# Point mutants of a minibinder against Drosophila GH15915

The starting design was a 79-residue minibinder that laid two helices across a largely helical surface of the Drosophila protein GH15915.

Target sequence: MNVDLAKKELELMPDIIKSDANNWHQNVQLGSEQVKLYIELCMKIFAEEPILYNEETCRGKRSATQRTRAHFYKLFEVTSKMEQILAVLADITLRTEHMWQRVSMWNQDEIIQQHCIMWEMTTPKLLDYLGFFTQRYDYEWQLKEMVVSDLEYIDSSYAGYIVLETWLNNRHAGDDEFNRQLNAFYRSTGQRACSPQ

Starting binder sequence: GRRRFLKIIKEILLKAIEYDAKAKQNGSEDDEEMVLLLVKIALKIAKEVAKKRKELGDDLTDDDIDRIANEIIEEAFSN

Co-folded model of the target and the binder:
């Protein structure tokens, strides 16, 4: 039986969860910066349309086409960075799910079920937190993936700010209940609650 | 969806790179006009897809995006 190994792994999980929560927040902030840049680039591209169609000089046409191509290539860089951000968030979701599945199996053992991992954190409490975080991160990742898909819509600053607001709203992994659960998790491990930014 | 739109734009801009290289090598005004045309096509596709996505939301399909792109390309090359 791997009871001693399970206890050692359980003792590591709170730090992993804390690190992932911080990394989630940081990547959401990085994503908001990329959405703002995407909006700006879309506006610059659409602003080139009258110049491309009405400029009569060869030099002016060449300059407008070079600027427009440069803006499109910067859009491709932004979308690549957004995909990398989504991959980080997906990795956090998958790691949380894997921990949840392992703790679910270990919690069937009576010794592990009664184990106090640290401070006020017991195996059943950790299991409950992992289940909650897994569900909320999964729903939020799906929402954020939809936001990245909606970047194709940006034909105006107004449309762009709606997309940005949806990204920053954190409906599933930043609402009052999520923050209460995350703060309760921190307190159970003996840590002062972190303020989401 | 998004990948289909971006794939189409990337393909068009890769063609523009090819013609830009020919124009620089040969000094060809015809190749320079092709670069301009391809950039105009990419911009028009981006604008029309954005418009249709706003109208249809998730109902916009990859086939719709292909149809939009093909219609714009065909119109650009008709006299």
């Amino acid at each position: 039986m791997n009871v001693d190994l399970a206890k050692k792994e359980l003792e590591l999980m709170p730090d992993i969860i804390k690190s992932d929560a911080n990394n989630w927040h940081q990547n959401v902030q990085l994503g908001s910066e990329q959405v703002k840049l995407y909006i700006e680039l879309c506006m610059k591209i659409f602003a080139e349309e009258p110049i491309l169609y009405n400029e009569e000089t060869c030099r002016g046409k060449r300059s407008a086409t070079q600027r427009t191509r440069a803006h499109f290539y910067k859009l491709f860089e932004v979308t690549s960075k957004m995909e990398q951000i989504l991959a980080v968030l997906a990795d956090i979701t998958l790691r949380t799910e894997h921990m949840w599945q392992r703790v679910s199996m270990w919690n069937q053992d009576e010794i592990i079920q009664q184990h106090c991992i640290m401070w006020e954190m017991t195996t059943p409490k950790l299991l409950d937190y992992l289940g909650f975080f897994t569900q909320r991160y999964d729903y939020e990742w799906q929402l954020k993936e939809m936001v990245v898909s909606d970047l194709e819509y940006i034909d105006s600053s107004y449309a762009g700010y709606i997309v940005l607001e949806t990204w920053l709203n954190n409906r599933h992994a930043g609402d009052d209940e999520f923050n209460r659960q995350l703060n309760a998790f921190y307190r159970s491990t003996g840590q002062r609650a972190c303020s989401p930014q | 969806g998004r990948r289909r739109f971006l794939k189409i734009i990337k393909e068009i801009l890769l063609k523009a790179i090819e013609y830009d290289a020919k124009a620089k090598q040969n000094g060809s005004e015809d190749d320079e006009e092709m670069v301009l045309l391809l950039v105009k096509i990419a911009l028009k596709i981006a604008k029309e897809v954005a418009k249709k996505r706003k109208e249809l939301g998730d109902d916009l399909t990859d086939d719709d995006i292909d149809r939009i792109a093909n219609e714009i390309i065909e119109e650009a090359f008709s006299n």

All structures were modelled, so every effect on binding is a prediction, not a measurement.

The binder's first helix rested on an aromatic patch formed by target Phe72, Tyr73 and Phe76, while its N-terminal loop reached target Glu83 and Glu152. The second helix ran from target Arg62 past Leu52 and Glu49 to Tyr153. Each mutation was made in the best binder so far, called the parent sequence, and judged against it.

1. Arg53Tyr replaced a second-helix arginine that lay against target Tyr153. The mutation was predicted to weaken binding greatly and was dropped. The mutant could not be placed reliably on the target, so no contacts were available to explain the loss.

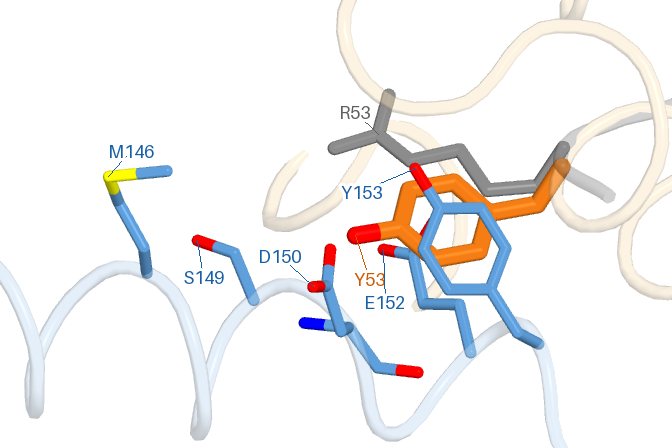
Arg53Tyr laid onto the parent's pose, with the old side chain gray, the new one orange, and target Met146, Ser149, Asp150, Glu152 and Tyr153 blue. In every panel, a dashed line is a polar contact in that particular model; the text follows the consensus of the predictions, so the two can differ.

2. Ile17Asp changed a first-helix residue that touched target Tyr73. Predicted affinity rose sharply, and the mutant became the parent sequence. The aspartate stayed against Tyr73, hydrogen-bonded to it and formed a salt bridge with target Arg69. A carboxylate probably suited this edge of the aromatic patch because it could engage polar groups that isoleucine could not.

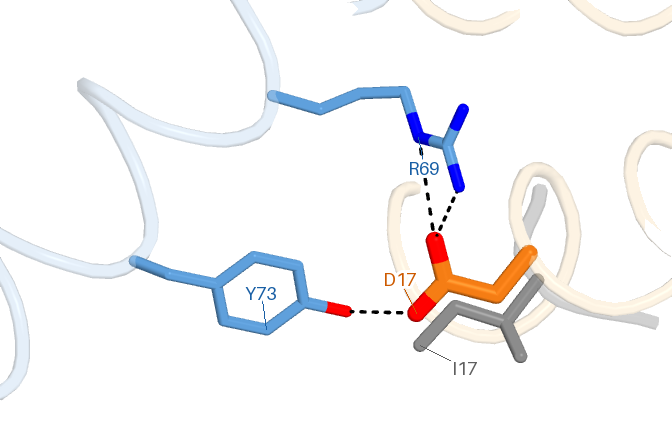
Ile17Asp with target Arg69 and Tyr73.

3. Arg53Lys altered the arginine that now contacted target Tyr153 and paired with target Glu152. The complex was expected to be about as stable as before, and the parent was kept. Lysine retained the Tyr153 contact and paired with target Asp150, apparently trading one acidic partner for another.

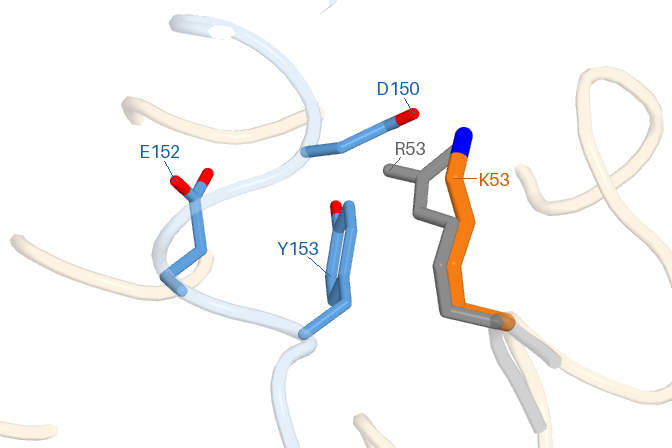
Arg53Lys with target Asp150, Glu152 and Tyr153.

4. Val39His replaced a second-helix valine nestled among target Leu52, Thr65, Thr68 and Arg69. It weakened predicted binding and was not retained. Histidine reached only Thr65 and Arg69, and binder Asp20 lost its salt bridge to that arginine. The larger, polar ring probably fitted poorly and disturbed the neighbouring charge pair.

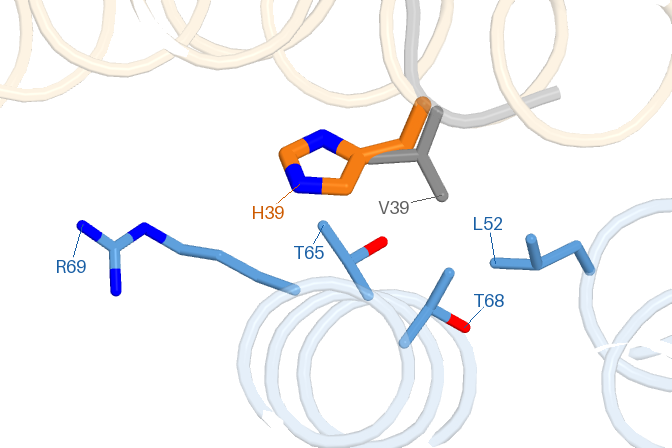
Val39His among target Leu52, Thr65, Thr68 and Arg69.

5. Arg53Asn removed the positive charge beside target Glu152 and Tyr153. Computed affinity hardly moved, so the parent stood. Asparagine lost the Glu152 contacts but still touched Tyr153, which gained a backbone hydrogen bond with binder Leu60. Charge therefore seemed dispensable here, and tyrosine's bulk may have been the earlier problem, although it was tested in a different parent.

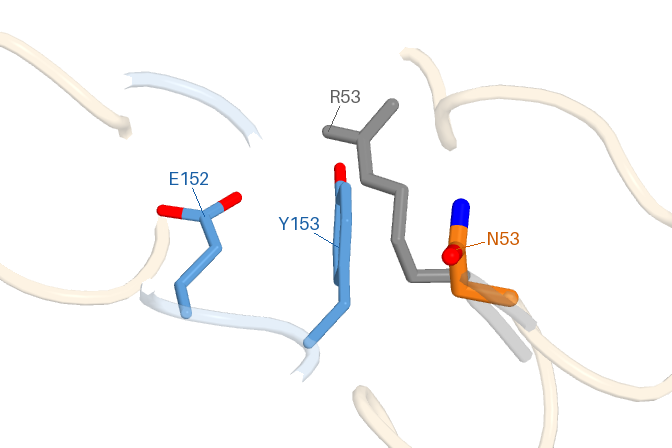
Arg53Asn with target Glu152 and Tyr153.

6. Leu14Gln changed a first-helix leucine that only grazed target Tyr73. The modelled complex was about as stable as the parent's, and leucine was kept. Glutamine made equally marginal contact, suggesting that this position contributed little.

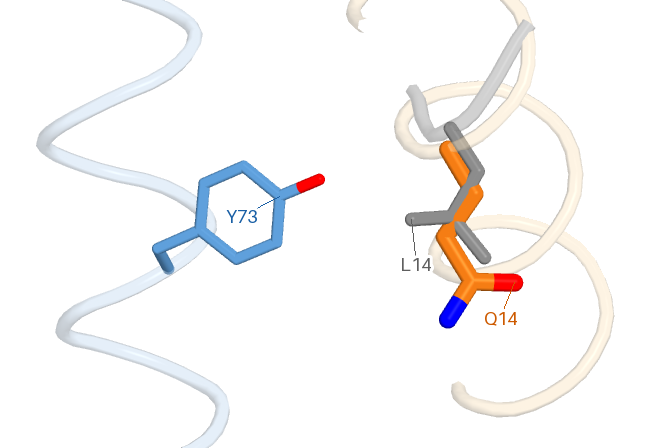
Leu14Gln beside target Tyr73.

7. Leu13Asp replaced a first-helix leucine seated against target Phe72, Tyr73 and Phe76. The mutation severely weakened predicted binding and was discarded. Aspartate formed a salt bridge with target Arg69 but lost Phe72, and binder Leu6 parted from Phe76. The new bridge probably could not repay the lost hydrophobic packing or the cost of placing a charge among aromatic rings.

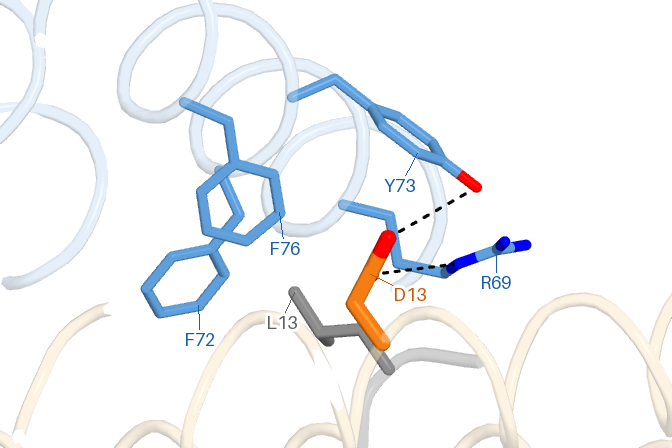
Leu13Asp with target Arg69, Phe72, Tyr73 and Phe76.

8. Arg3Phe changed an N-terminal loop residue that formed a salt bridge with target Glu83. Affinity was predicted to increase, and this mutant became the parent sequence. The ring settled among target Thr79, Glu83, Val148, Leu151 and Glu152, and the residue made a backbone hydrogen bond to Glu152. Binder Arg2 also gained a salt bridge with target Glu145. Filling this partly nonpolar site was probably worth more than the original charge pair.

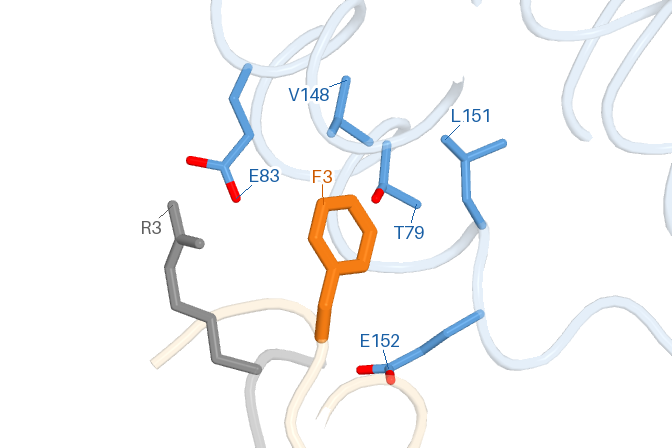
Arg3Phe among target Thr79, Glu83, Val148, Leu151 and Glu152.

9. Lys40Arg exchanged a second-helix lysine lying across target Leu52 and Tyr53. The expected stability of the complex was essentially unchanged, and lysine stayed. Arginine kept both contacts and added a hydrogen bond to the Leu52 backbone, which apparently brought little net benefit.

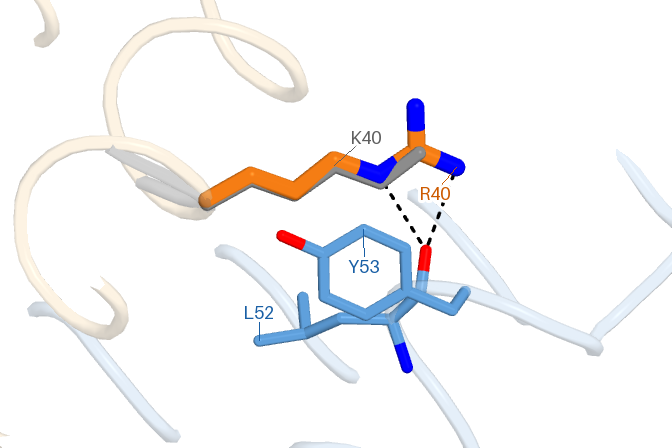
Lys40Arg with target Leu52 and Tyr53.

10. Glu32Asp shortened the second-helix side chain that paired with target Arg62. Predicted affinity held roughly level, leaving the parent in place. Aspartate formed the same salt bridge, so either length appeared sufficient.

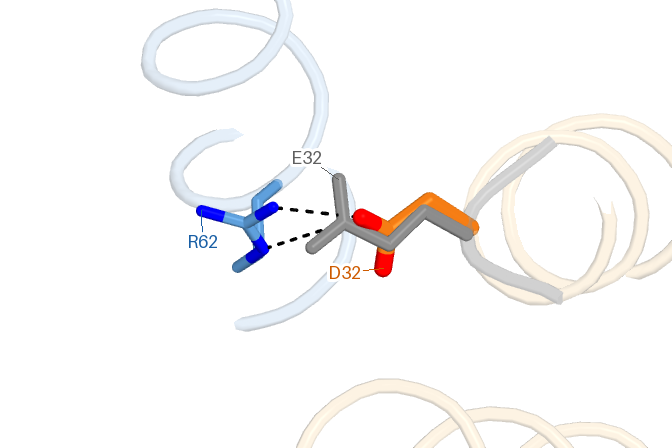
Glu32Asp beside target Arg62.

11. Asp17Glu lengthened the first-helix carboxylate that engaged target Arg69 and Tyr73. With this mutation, affinity was expected to stay about the same, and aspartate was retained. Glutamate reproduced the salt bridge, hydrogen bond and packing, implying that the acidic group mattered more than its reach.

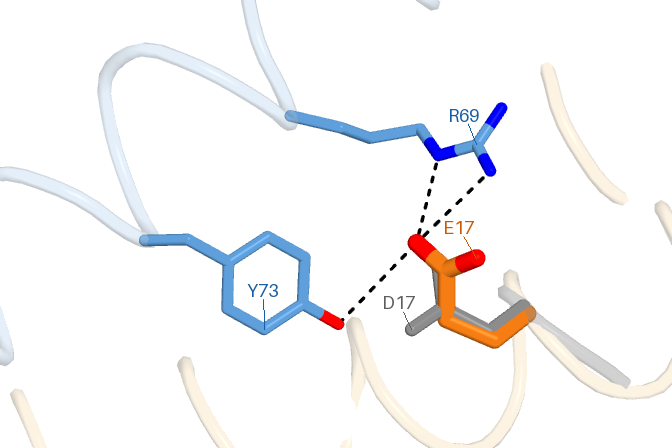
Asp17Glu with target Arg69 and Tyr73.

12. Lys40Leu made the side chain over target Leu52 and Tyr53 nonpolar. The complex was computed to be about as stable as before, and the mutation was not adopted. Leucine touched both residues, suggesting that lysine had contributed mainly through its hydrocarbon stem.

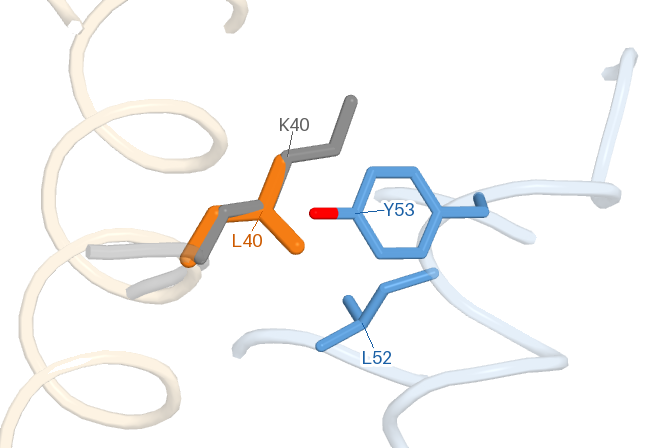
Lys40Leu with target Leu52 and Tyr53.

13. Arg2Ser replaced a loop arginine that formed salt bridges with target Glu83 and Glu145, touched Val148 and hydrogen-bonded to Ser149. It left predicted binding much as it was, and the parent was kept. Serine gave up these contacts and merely brushed target Glu152. The lost interactions may have been worth little in water, or were offset by new packing elsewhere, such as binder Phe3 against target Tyr38.

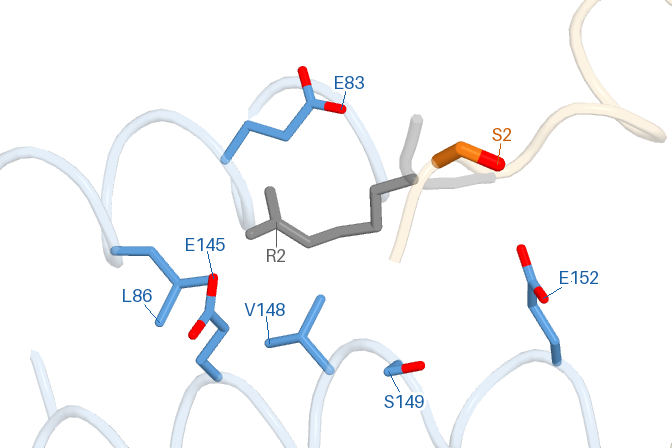
Arg2Ser with target Glu83, Leu86, Glu145, Val148, Ser149 and Glu152.

14. Lys40Met put a flexible, uncharged chain in place of the lysine on target Leu52 and Tyr53. Modelled affinity changed little, and lysine again remained. Methionine preserved both contacts, consistent with a site that accepted aliphatic packing with or without a positive charge.

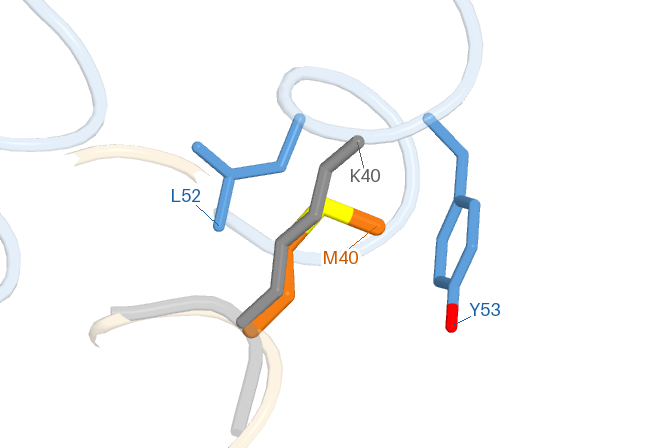
Lys40Met with target Leu52 and Tyr53.

15. Lys47Ile replaced a second-helix lysine that touched target Phe46 and formed a salt bridge with target Glu49. The complex was predicted to be similarly stable, so the parent was unchanged. Isoleucine lost the bridge but lay against both residues, suggesting that the charge pair was not essential.

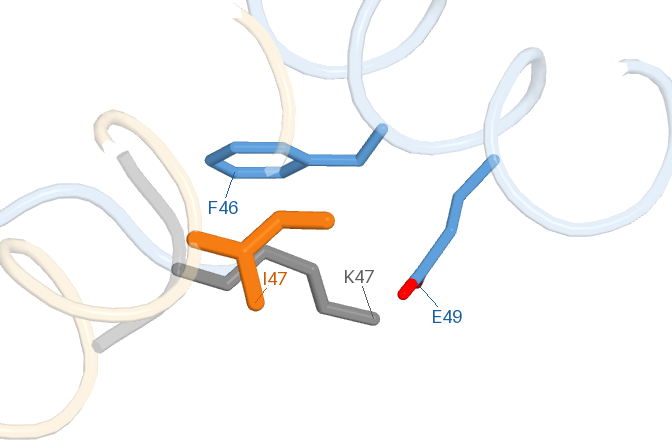
Lys47Ile with target Phe46 and Glu49.

16. Leu13Pro changed the first-helix leucine that rested on target Phe72 and Phe76 and made a backbone hydrogen bond with Tyr73. It greatly weakened modelled binding and was rejected. Proline touched Tyr73 and Phe76 but, like aspartate, lost Phe72, while binder Leu6 again left Phe76. Poorer coverage of the aromatic patch was the likely common cause, and proline may also have strained the helix.

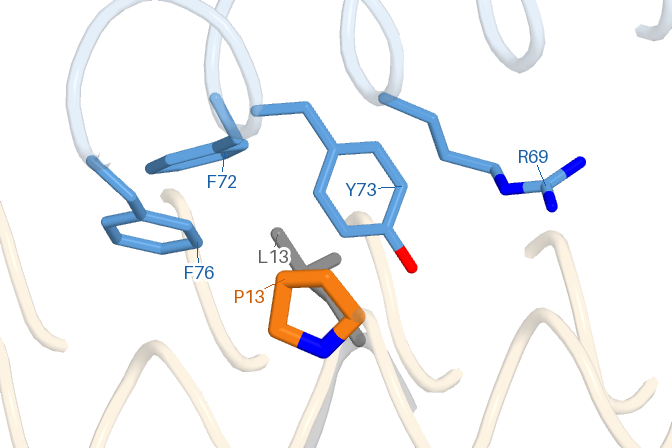
Leu13Pro with target Arg69, Phe72, Tyr73 and Phe76.

17. Phe5Ala removed a first-helix ring that leaned on target Glu152 and Tyr153. Predicted affinity increased, and the mutation was carried forward. Alanine kept only the backbone hydrogen bond to Glu152, while binder Ile9, Ala42 and Ala46 gained contacts with target Phe76, Phe72 and Phe46, respectively. Removing the bulky ring may have let both helices seat more closely.

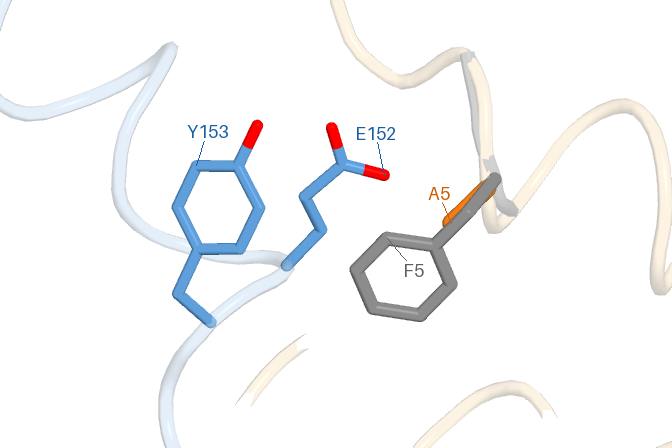
Phe5Ala with target Glu152 and Tyr153.

The best design overall was Arg3Phe+Phe5Ala+Ile17Asp. It was predicted to bind far better than the starting design, through a confidently modelled interface.

Final binder sequence: GRFRALKIIKEILLKADEYDAKAKQNGSEDDEEMVLLLVKIALKIAKEVAKKRKELGDDLTDDDIDRIANEIIEEAFSN

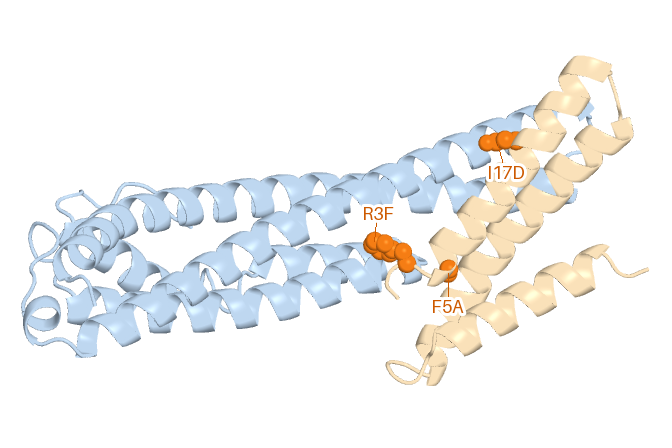
The final complex, with the target pale blue, the binder pale orange and the side chains of Arg3Phe+Phe5Ala+Ile17Asp as orange spheres.

Taken together, the predictions favored hydrophobic anchors bordered by well-placed acidic groups. The anchors were binder Leu13 on the target's aromatic patch, a compact Val39 against target Thr65, Thr68 and Arg69, and Phe3 beside target Val148 and Leu151. Binder position 17 favored aspartate or glutamate to engage target Arg69 and Tyr73, and position 5 favored a small alanine over phenylalanine. Either acid served at binder position 32, position 14 tolerated glutamine, and the positive charges at 2, 40, 47 and 53 were individually dispensable. The predictions argued against aspartate or proline at binder position 13, histidine at 39 and tyrosine at 53.